Mutations in a minibinder against a cupin barrel protein

The target is Cupin 2 conserved barrel domain protein.

Target sequence: MKKFELNDYIQEPKGKVAKRVIFKDDNVITFILNIAKRQSLPRHTHFGSTVLIKVIQGSANLNYDDKSIGISQDNLVQLDGPEEMSVDNLGEKTLVLYVTISPAPSDDKFTTDVDL

Starting binder sequence: GPSALEGLEFEIVKRGGQFYVVAYLHRLGFEIEIPISASKAARSRELAEEMERIHENGFDKEAFKAAFRELLEVLGDDIEPITRSFFESLIENN

Structure prediction before any mutation:
């Protein structure tokens, strides 16, 4: 059993995005994705995996294939890997997402922190 | 630690008569698919192969950025503005 404090992974991005890895094994990877105010992720997929996204802080527009939905704190979203998605942080605060991807991607580069 | 650029690969594919540039951002787990005009496919493939050779030969970051910038110029208006801005930030911040 391991306990994590999510606040340790929440931070203001230096640029557009800060990814902070919480836990990884072969079955799952979890991380916090910090998205700066008024920034967007480009449209992308997560082939080979299922994605769960919980909004920890803030609100966003989530685009998935040809559709859109508003998401906000405590919302949980499930996406299939092939679904093309993007996230728009339309707010004035850092958007904080708790993301789980299963199975974990095999590329070891995915298991590291990122600043963009 | 490793540059975010070291986890970035490009591939040109053709499906159903349509050419695509596929970007793999391994550090984020993103696969970004950009449909491109057929006239851009050969030059895009040359640049993707050049970037692959840069990875294989000790990863000269400035050479990679130069090839990446040239790819973005070749792709022109085929790239959505948000995607272009994201790629430009990868170049500028790494």
């Amino acid at each position: 059993m391991k306990k994590f404090e999510l606040n340790d992974y929440i931070q203001e991005p230096k640029g557009k995005v800060a990814k902070r890895v919480i836990f990884k094994d072969d079955n799952v990877i979890t991380f916090i994705l910090n998205i700066a105010k008024r920034q967007s992720l480009p449209r992308h997929t997560h082939f080979g995996s299922t994605v769960l996204i919980k909004v920890i802080q803030g609100s966003a527009n989530l685009n998935y294939d040809d559709k859109s939905i508003g998401i906000s704190q405590d919302n949980l979203v499930q996406l299939d890997g092939p679904e093309e998605m993007s996230v728009d942080n339309l707010g004035e605060k850092t958007l904080v997402l708790y993301v789980t991807i299963s199975p974990a991607p095999s590329d070891d580069k995915f298991t590291t922190d990122v600043d963009l | 630690g490793p540059s975010a650029l070291e986890g970035l690969e490009f591939e040109i594919v053709k499906r159903g008569g349509q050419f695509y540039v596929v970007a793999y951002l391994h550090r984020l787990g993103f696969e970004i698919e950009i449909p491109i005009s057929a006239s851009k496919a050969a030059r895009s493939r040359e640049l993707a192969e050049e970037m692959e050779r840069i990875h294989e030969n000790g990863f000269d970051k400035e050479a990679f950025k130069a090839a990446f910038r040239e790819l973005l110029e070749v792709l022109g208006d085929d790239i959505e503005p948000i995607t272009r801005s994201f790629f430009e930030s990868l170049i500028e911040n790494n």

All structures and effects described here come from computation, not from experiment.

Problem: The starting binder receives R27L in a loop and F30L in strand 3. What is the predicted effect?

Solution: It is negative. In the starting design, binder Arg27 hydrogen-bonds to target Lys19, Thr112 and Asp113, while binder Phe30 rests against target Leu41 and His44. Leucine offers neither arginine's polar tip nor a flat ring, so either loss could matter. The variant cannot be placed reliably on the target, and the start remains the best design so far.

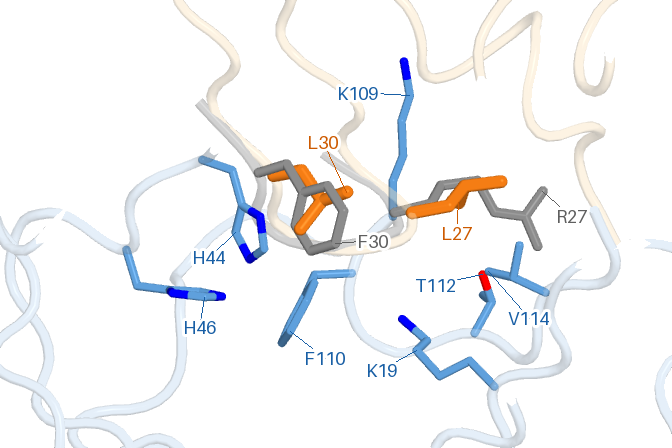
R27L and F30L, with old side chains in gray, new ones in orange, and target residues including Lys19, His44 and Thr112 in blue. Only one of the repeated predictions is pictured each time, with dashes for its possible hydrogen bonds; the text goes by what most predictions agree on, which may be fewer bonds.

Problem: What happens when the starting binder takes F30D together with F86L in helix 3?

Solution: The pair is expected to hurt greatly. Aspartate puts a charge where the binder's ring met target Leu41, and leucine shrinks binder Phe86, which lay against target Pro42 and Leu116. Lost nonpolar contact is a plausible cause, though the new binding geometry is uncertain. Neither mutation is kept.

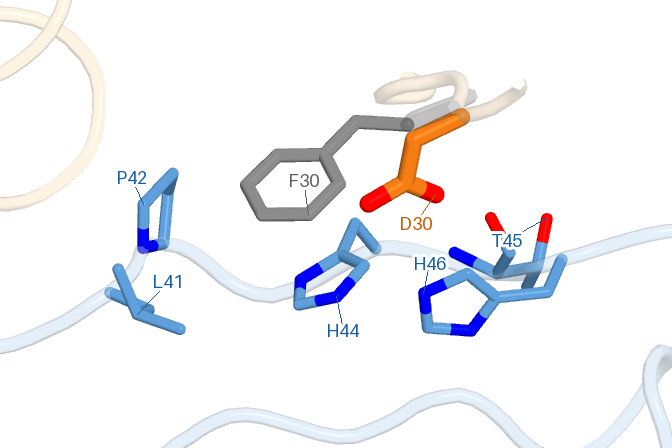
F30D near target Leu41, Pro42 and His44, with the variant laid onto the earlier design's pose.

Problem: How does the binder fare with the neighboring strand mutations F30Q and E31F?

Solution: It is a far poorer predicted binder than the start. Binder Glu31 bonds to target Thr45 through its backbone, which phenylalanine could in principle still do. Suspicion therefore falls on the polar glutamine replacing binder Phe30, but there is no dependable model to confirm it.

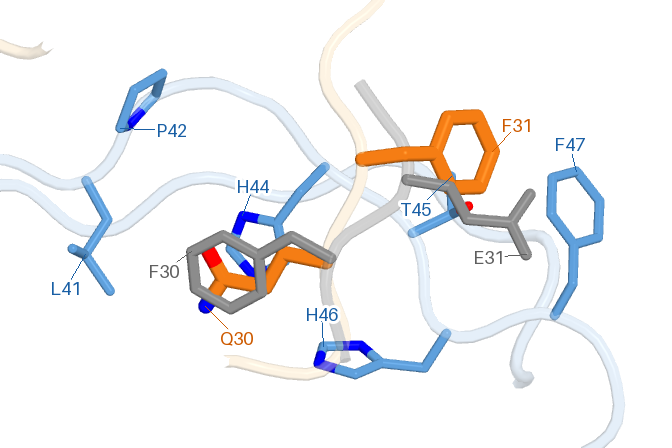
F30Q and E31F beside target His44, Thr45 and Phe47.

Problem: What follows from pairing F30Y with the loop mutation E80L?

Solution: The predicted effect is strongly negative relative to the start. Tyrosine keeps the binder's ring but adds a hydroxyl, which may fit badly near target Leu41 and His44. Binder Glu80 only grazed target Arg43, so the original contacts do not readily explain so large a drop.

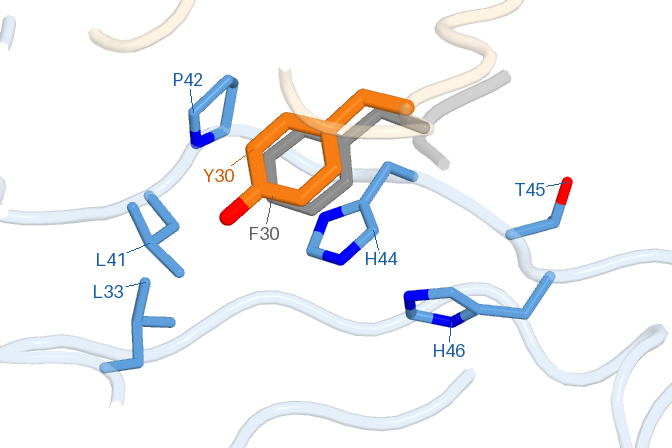
F30Y among target Leu33, Leu41 and His44.

Problem: Do R27F and, in strand 3, I32P help or hurt the starting binder?

Solution: They are expected to hurt. Binder Ile32 sat against target Pro42 and His44, and proline, lacking a backbone NH, may distort the strand that pairs with the target. Phenylalanine also gives up the side-chain hydrogen bonds of binder Arg27. The two effects cannot be separated here.

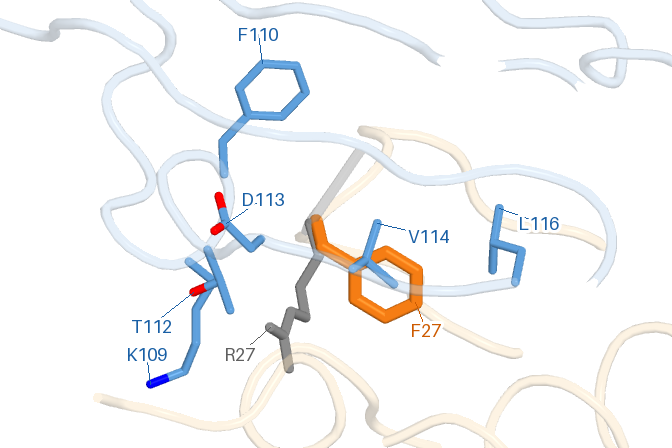
R27F near target Lys109, Thr112 and Val114.

Problem: How do L28F in the loop and I82L in helix 3 compare with the start?

Solution: They are predicted to be deleterious. Binder Leu28 nestled among target Lys19, Val114 and Leu116, and binder Ile82 touched target Ser40. Both replacements remain hydrophobic, which suggests that shape matters at one or both sites, although their new contacts are unresolved.

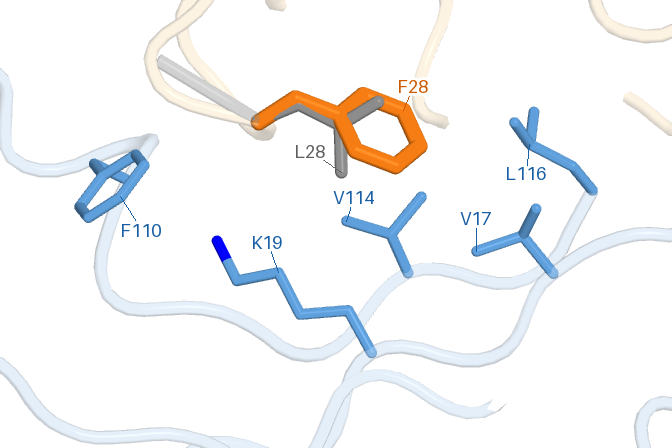
L28F beside target Lys19, Val114 and Leu116.

Problem: What do R27Q and F30H do to the starting binder?

Solution: Their predicted effect is negative. Glutamine is shorter than arginine and may not reach target Thr112 and Asp113. Histidine preserves a ring at binder position 30, but a smaller, more polar one that may suit target Leu41 less well.

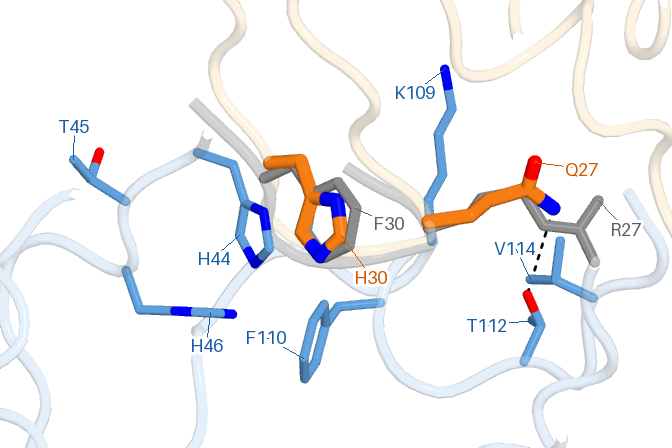
R27Q and F30H with target His44, Lys109 and Thr112.

Problem: Suppose the binder carries F30V and F86Y. What is expected?

Solution: The combination is expected to hurt badly, and the start stays in place. Valine suits a strand but is probably too short to cover target Leu41 and His44. Tyrosine adds a hydroxyl to the ring that faced target Pro42 and Leu116, and its own effect cannot be read from this pair.

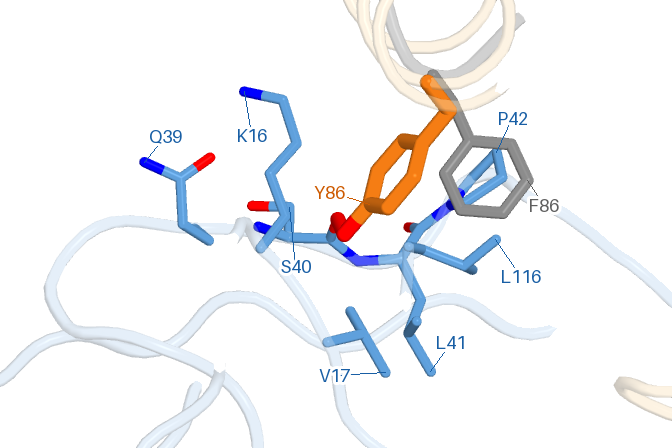
F86Y near target Ser40, Pro42 and Leu116.

Problem: How does the starting binder respond to L28V with I32K?

Solution: It becomes a much poorer predicted binder. Valine shortens the loop's reach toward target Val114 and Leu116, while lysine brings a flexible, charged chain to the site beside target Pro42 and His44. Either could erode hydrophobic packing, but no trustworthy complex emerges to show which.

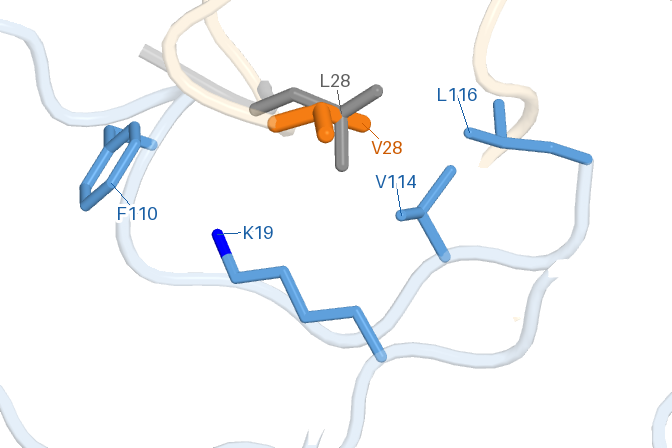
L28V facing target Lys19, Val114 and Leu116.

Problem: What is the result of combining L28M with F30H?

Solution: Against the start, the pair is predicted to be deleterious. Methionine is nonpolar but more flexible than the leucine that met target Val114 and Leu116. Histidine again replaces the phenyl ring beside target Leu41, and its second poor showing hints at a mismatch without isolating it.

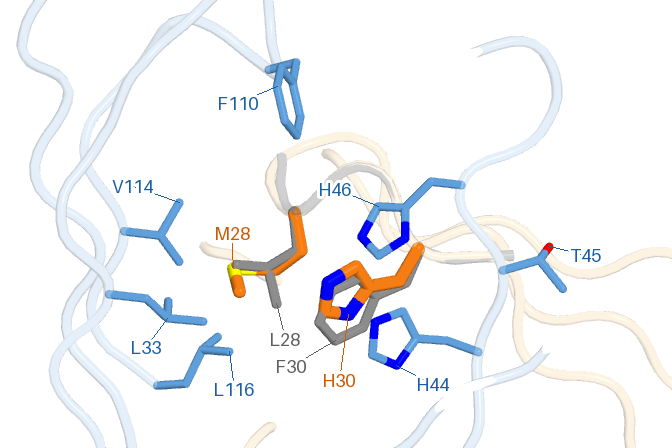
L28M and F30H near target His44, Val114 and Leu116.

Problem: What if F30D is accompanied by S85E in helix 3?

Solution: The predicted effect is large and negative, so both are set aside. Binder Ser85 lay just within reach of target Lys16, where glutamate might form a salt bridge. Any such gain seems outweighed, perhaps by the cost of burying aspartate next to target Leu41.

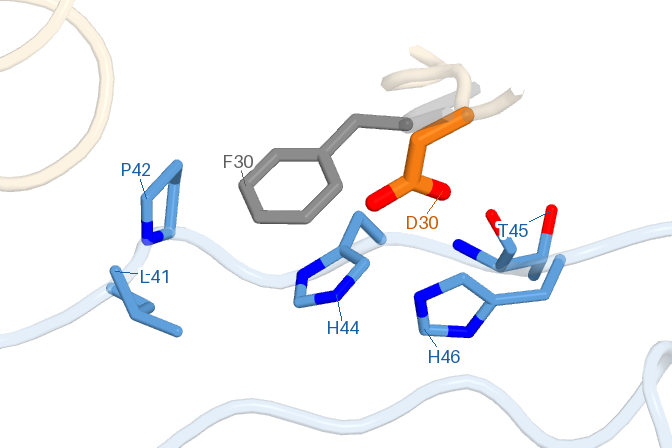
F30D by target Leu41 and His44, with the variant superimposed on the earlier design's pose.

Problem: How do F30T and the helix mutation S89Y affect the starting binder?

Solution: They are predicted to be highly deleterious. Threonine offers target Leu41 and His44 much less surface than phenylalanine, and tyrosine may crowd the spot where binder Ser89 met target Lys16. Both are inferences from the starting structure.

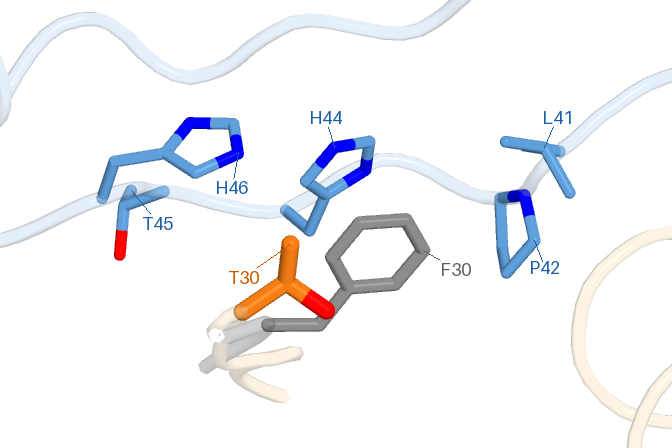
F30T alongside target Leu41, Pro42 and His44.

Problem: Is a variant with the loop mutation E6N and with F86I a better or poorer predicted binder than the start?

Solution: It is a poorer predicted binder. Binder Glu6 had only marginal contact with target Lys109, though removing its charge could lessen their attraction. Branched isoleucine may also cover target Pro42 and Leu116 less well than a ring does.

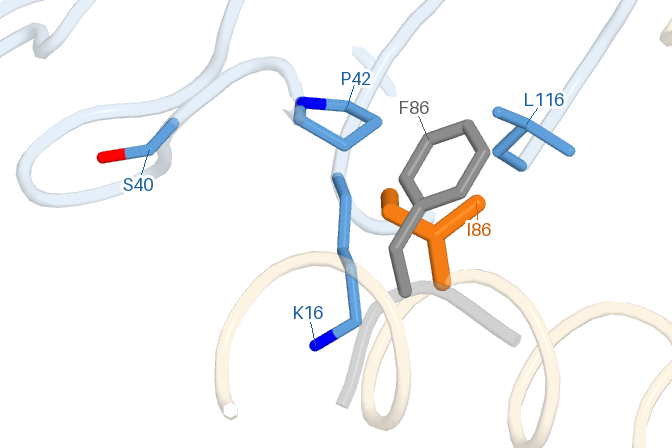
F86I near target Pro42 and Leu116.

Problem: What comes of placing E31D and E80M in the starting binder?

Solution: A strongly negative effect is predicted. Aspartate keeps the charge of binder Glu31 but favors strands less, so it may loosen the backbone pairing with target Thr45. Binder Glu80 hardly met target Arg43, and its contacts offer little explanation.

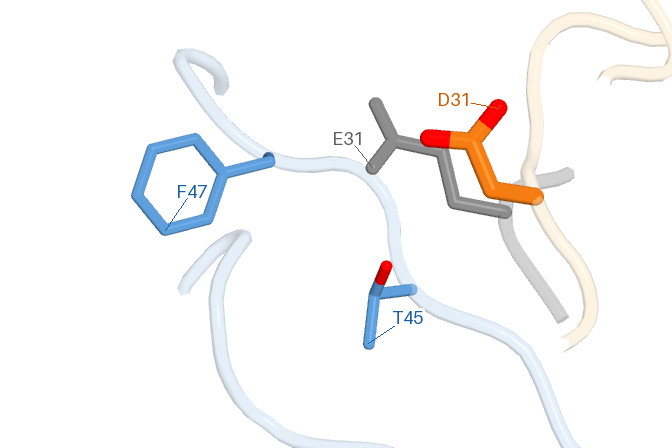
E31D beside target Thr45 and Phe47.

Problem: And how does E31D fare alongside E6P?

Solution: This pair is also expected to hurt, leaving the start as the best design so far. Weaker strand pairing with target Thr45 would fit both aspartate variants. Proline could additionally reshape the binder loop near target Lys109.

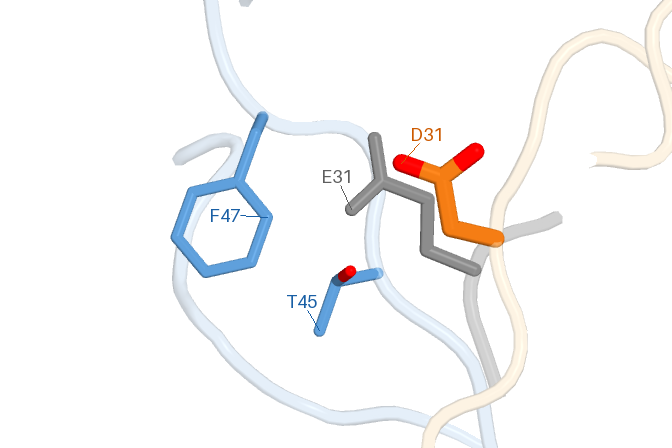
E31D with target Thr45 and Phe47.

Problem: What is predicted for two tyrosines, L28Y and E31Y?

Solution: The effect is predicted to be negative compared with the start. As with L28F, a ring may be too bulky for the space by target Lys19, Val114 and Leu116. Tyrosine is comfortable in strands, so the backbone bond to target Thr45 gives no obvious reason for harm at binder position 31.

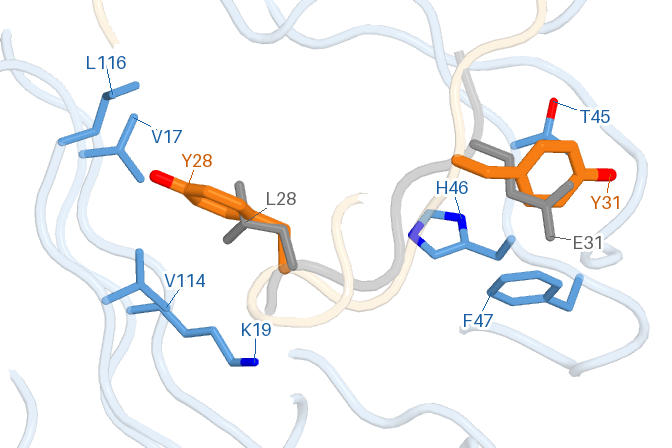
L28Y and E31Y near target Lys19, Thr45, Phe47 and Leu116.

Problem: The starting binder takes R27F together with G29F in strand 3. How does it fare?

Solution: The pair is predicted to be highly beneficial, and this variant becomes the best design so far. Binder Gly29 only skimmed the target, whereas binder Phe29 reaches target Ile29, Phe31, Ile101, Pro105 and Thr111. Filling this largely hydrophobic pocket is a plausible source of the gain, although neither mutation is tested alone.

Binder Phe27 keeps the backbone hydrogen bond to target Lys19 and the contact with target Val114. It gives up arginine's links to target Lys109, Thr112 and Asp113, and meets target Phe110 instead. Nearby, binder His26 leaves target Asp107 for target Phe47 and Phe110, binder Tyr24 also reaches target Phe47, and binder Leu28 loses target Val114. Overall, the region trades polar contacts for aromatic ones.

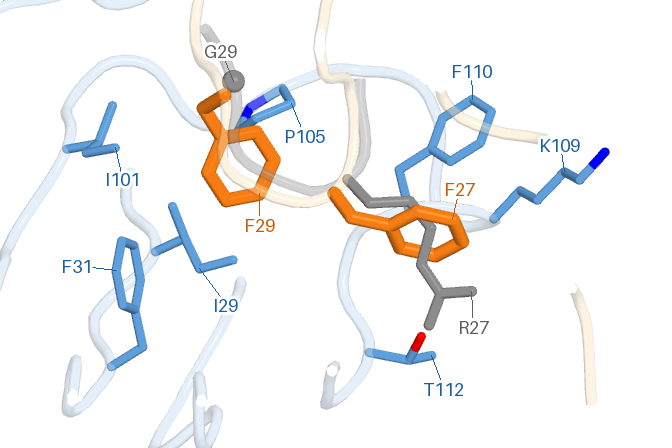
R27F and G29F with target Ile29, Phe31, Ile101, Pro105 and Phe110.

Problem: With Phe27 and Phe29 in the binder, what do F86Y and L90I in helix 3 do?

Solution: They are expected to help, and both are carried forward. In the preceding design, binder Phe86 leans only on target Pro42. Tyrosine retains that contact, adds target Lys16, Leu41 and Leu116, and hydrogen-bonds to the backbone of target Ser40. A ring with a polar tip appears to suit this nonpolar patch edged by accessible backbone. Binder Ile90 touches target Leu116 just as leucine did.

Elsewhere, binder Ser85 gains a hydrogen bond to target Lys16, binder Ile82 replaces binder Thr83 against target Pro42, and binder Glu6 replaces binder Phe27 against target Phe110. Binder Leu28 parts from target Leu116. F86Y fared badly earlier with F30V, so its partner or background probably matters, and the credit here belongs to the pair.

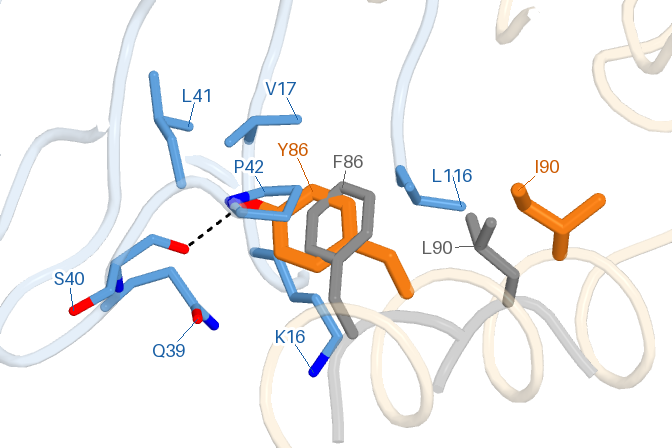
F86Y and L90I near target Lys16, Ser40, Pro42 and Leu116.

Problem: What happens when F27I and I32T are added to this design?

Solution: The predicted effect is negative, and neither is retained. Binder Ile27 preserves the contacts with target Lys19 and Val114. Binder Thr32 stays against target His44 and hydrogen-bonds to the backbone of target Arg43, but loses target Pro42. Binder Glu31 gains a further bond to target Thr45, yet binder Tyr24 and His26 lose target Phe47, and binder Glu6 loses target Phe110. The added hydrogen bonds apparently do not repay the lost packing.

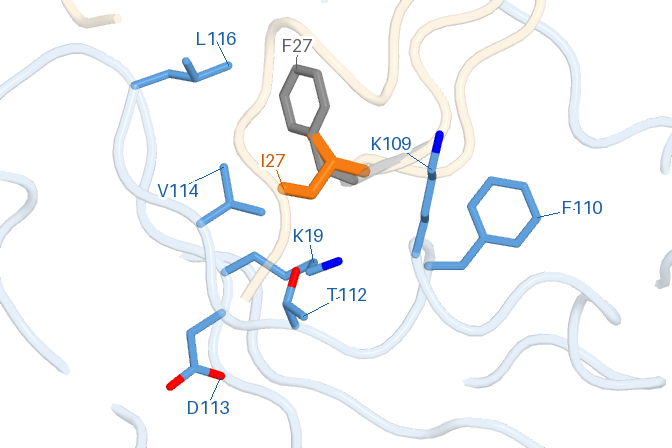
F27I beside target Lys19, Phe110 and Val114.

The best design overall carries R27F, G29F, F86Y and L90I. It is a far better predicted binder than the start, with a confidently modelled interface.

Final binder sequence: GPSALEGLEFEIVKRGGQFYVVAYLHFLFFEIEIPISASKAARSRELAEEMERIHENGFDKEAFKAAFRELLEVLGDDIEPITRSYFESIIENN

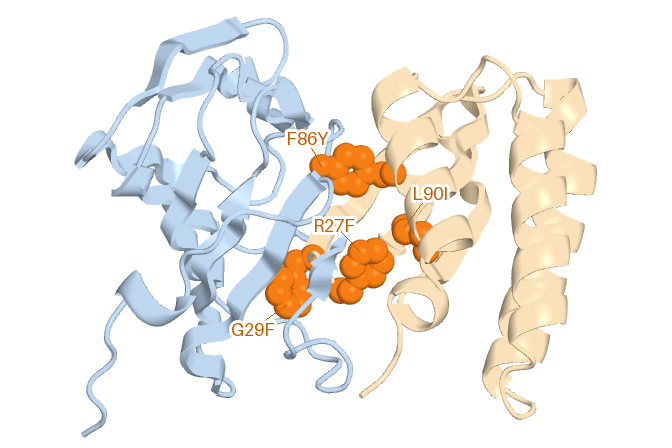
The final complex, with the target in pale blue, the binder in pale orange, and side chains that differ from the start as orange spheres.

The predictions favor a binder whose strand 3 pairs with target Thr45 through the backbone of binder Glu31 and carries large hydrophobic side chains on either side. These are binder Phe29 for the pocket around target Phe31 and Ile101, binder Phe30 for target Leu41 and His44, and binder Ile32 for target Pro42. In the adjoining loop they favor binder Phe27 against target Val114, with binder Tyr24 and His26 covering target Phe47. On helix 3 they favor binder Tyr86, which combines packing with a bond to target Ser40, and nonpolar binder Ile90 against target Leu116.

The predictions argue against replacing binder Phe30 or Leu28, placing aspartate at binder position 31, putting proline or a polar residue at binder position 32, or removing the ring at binder position 86. Because every mutation comes paired with another, these preferences are inferences, and keeping binder Phe30 has the broadest support.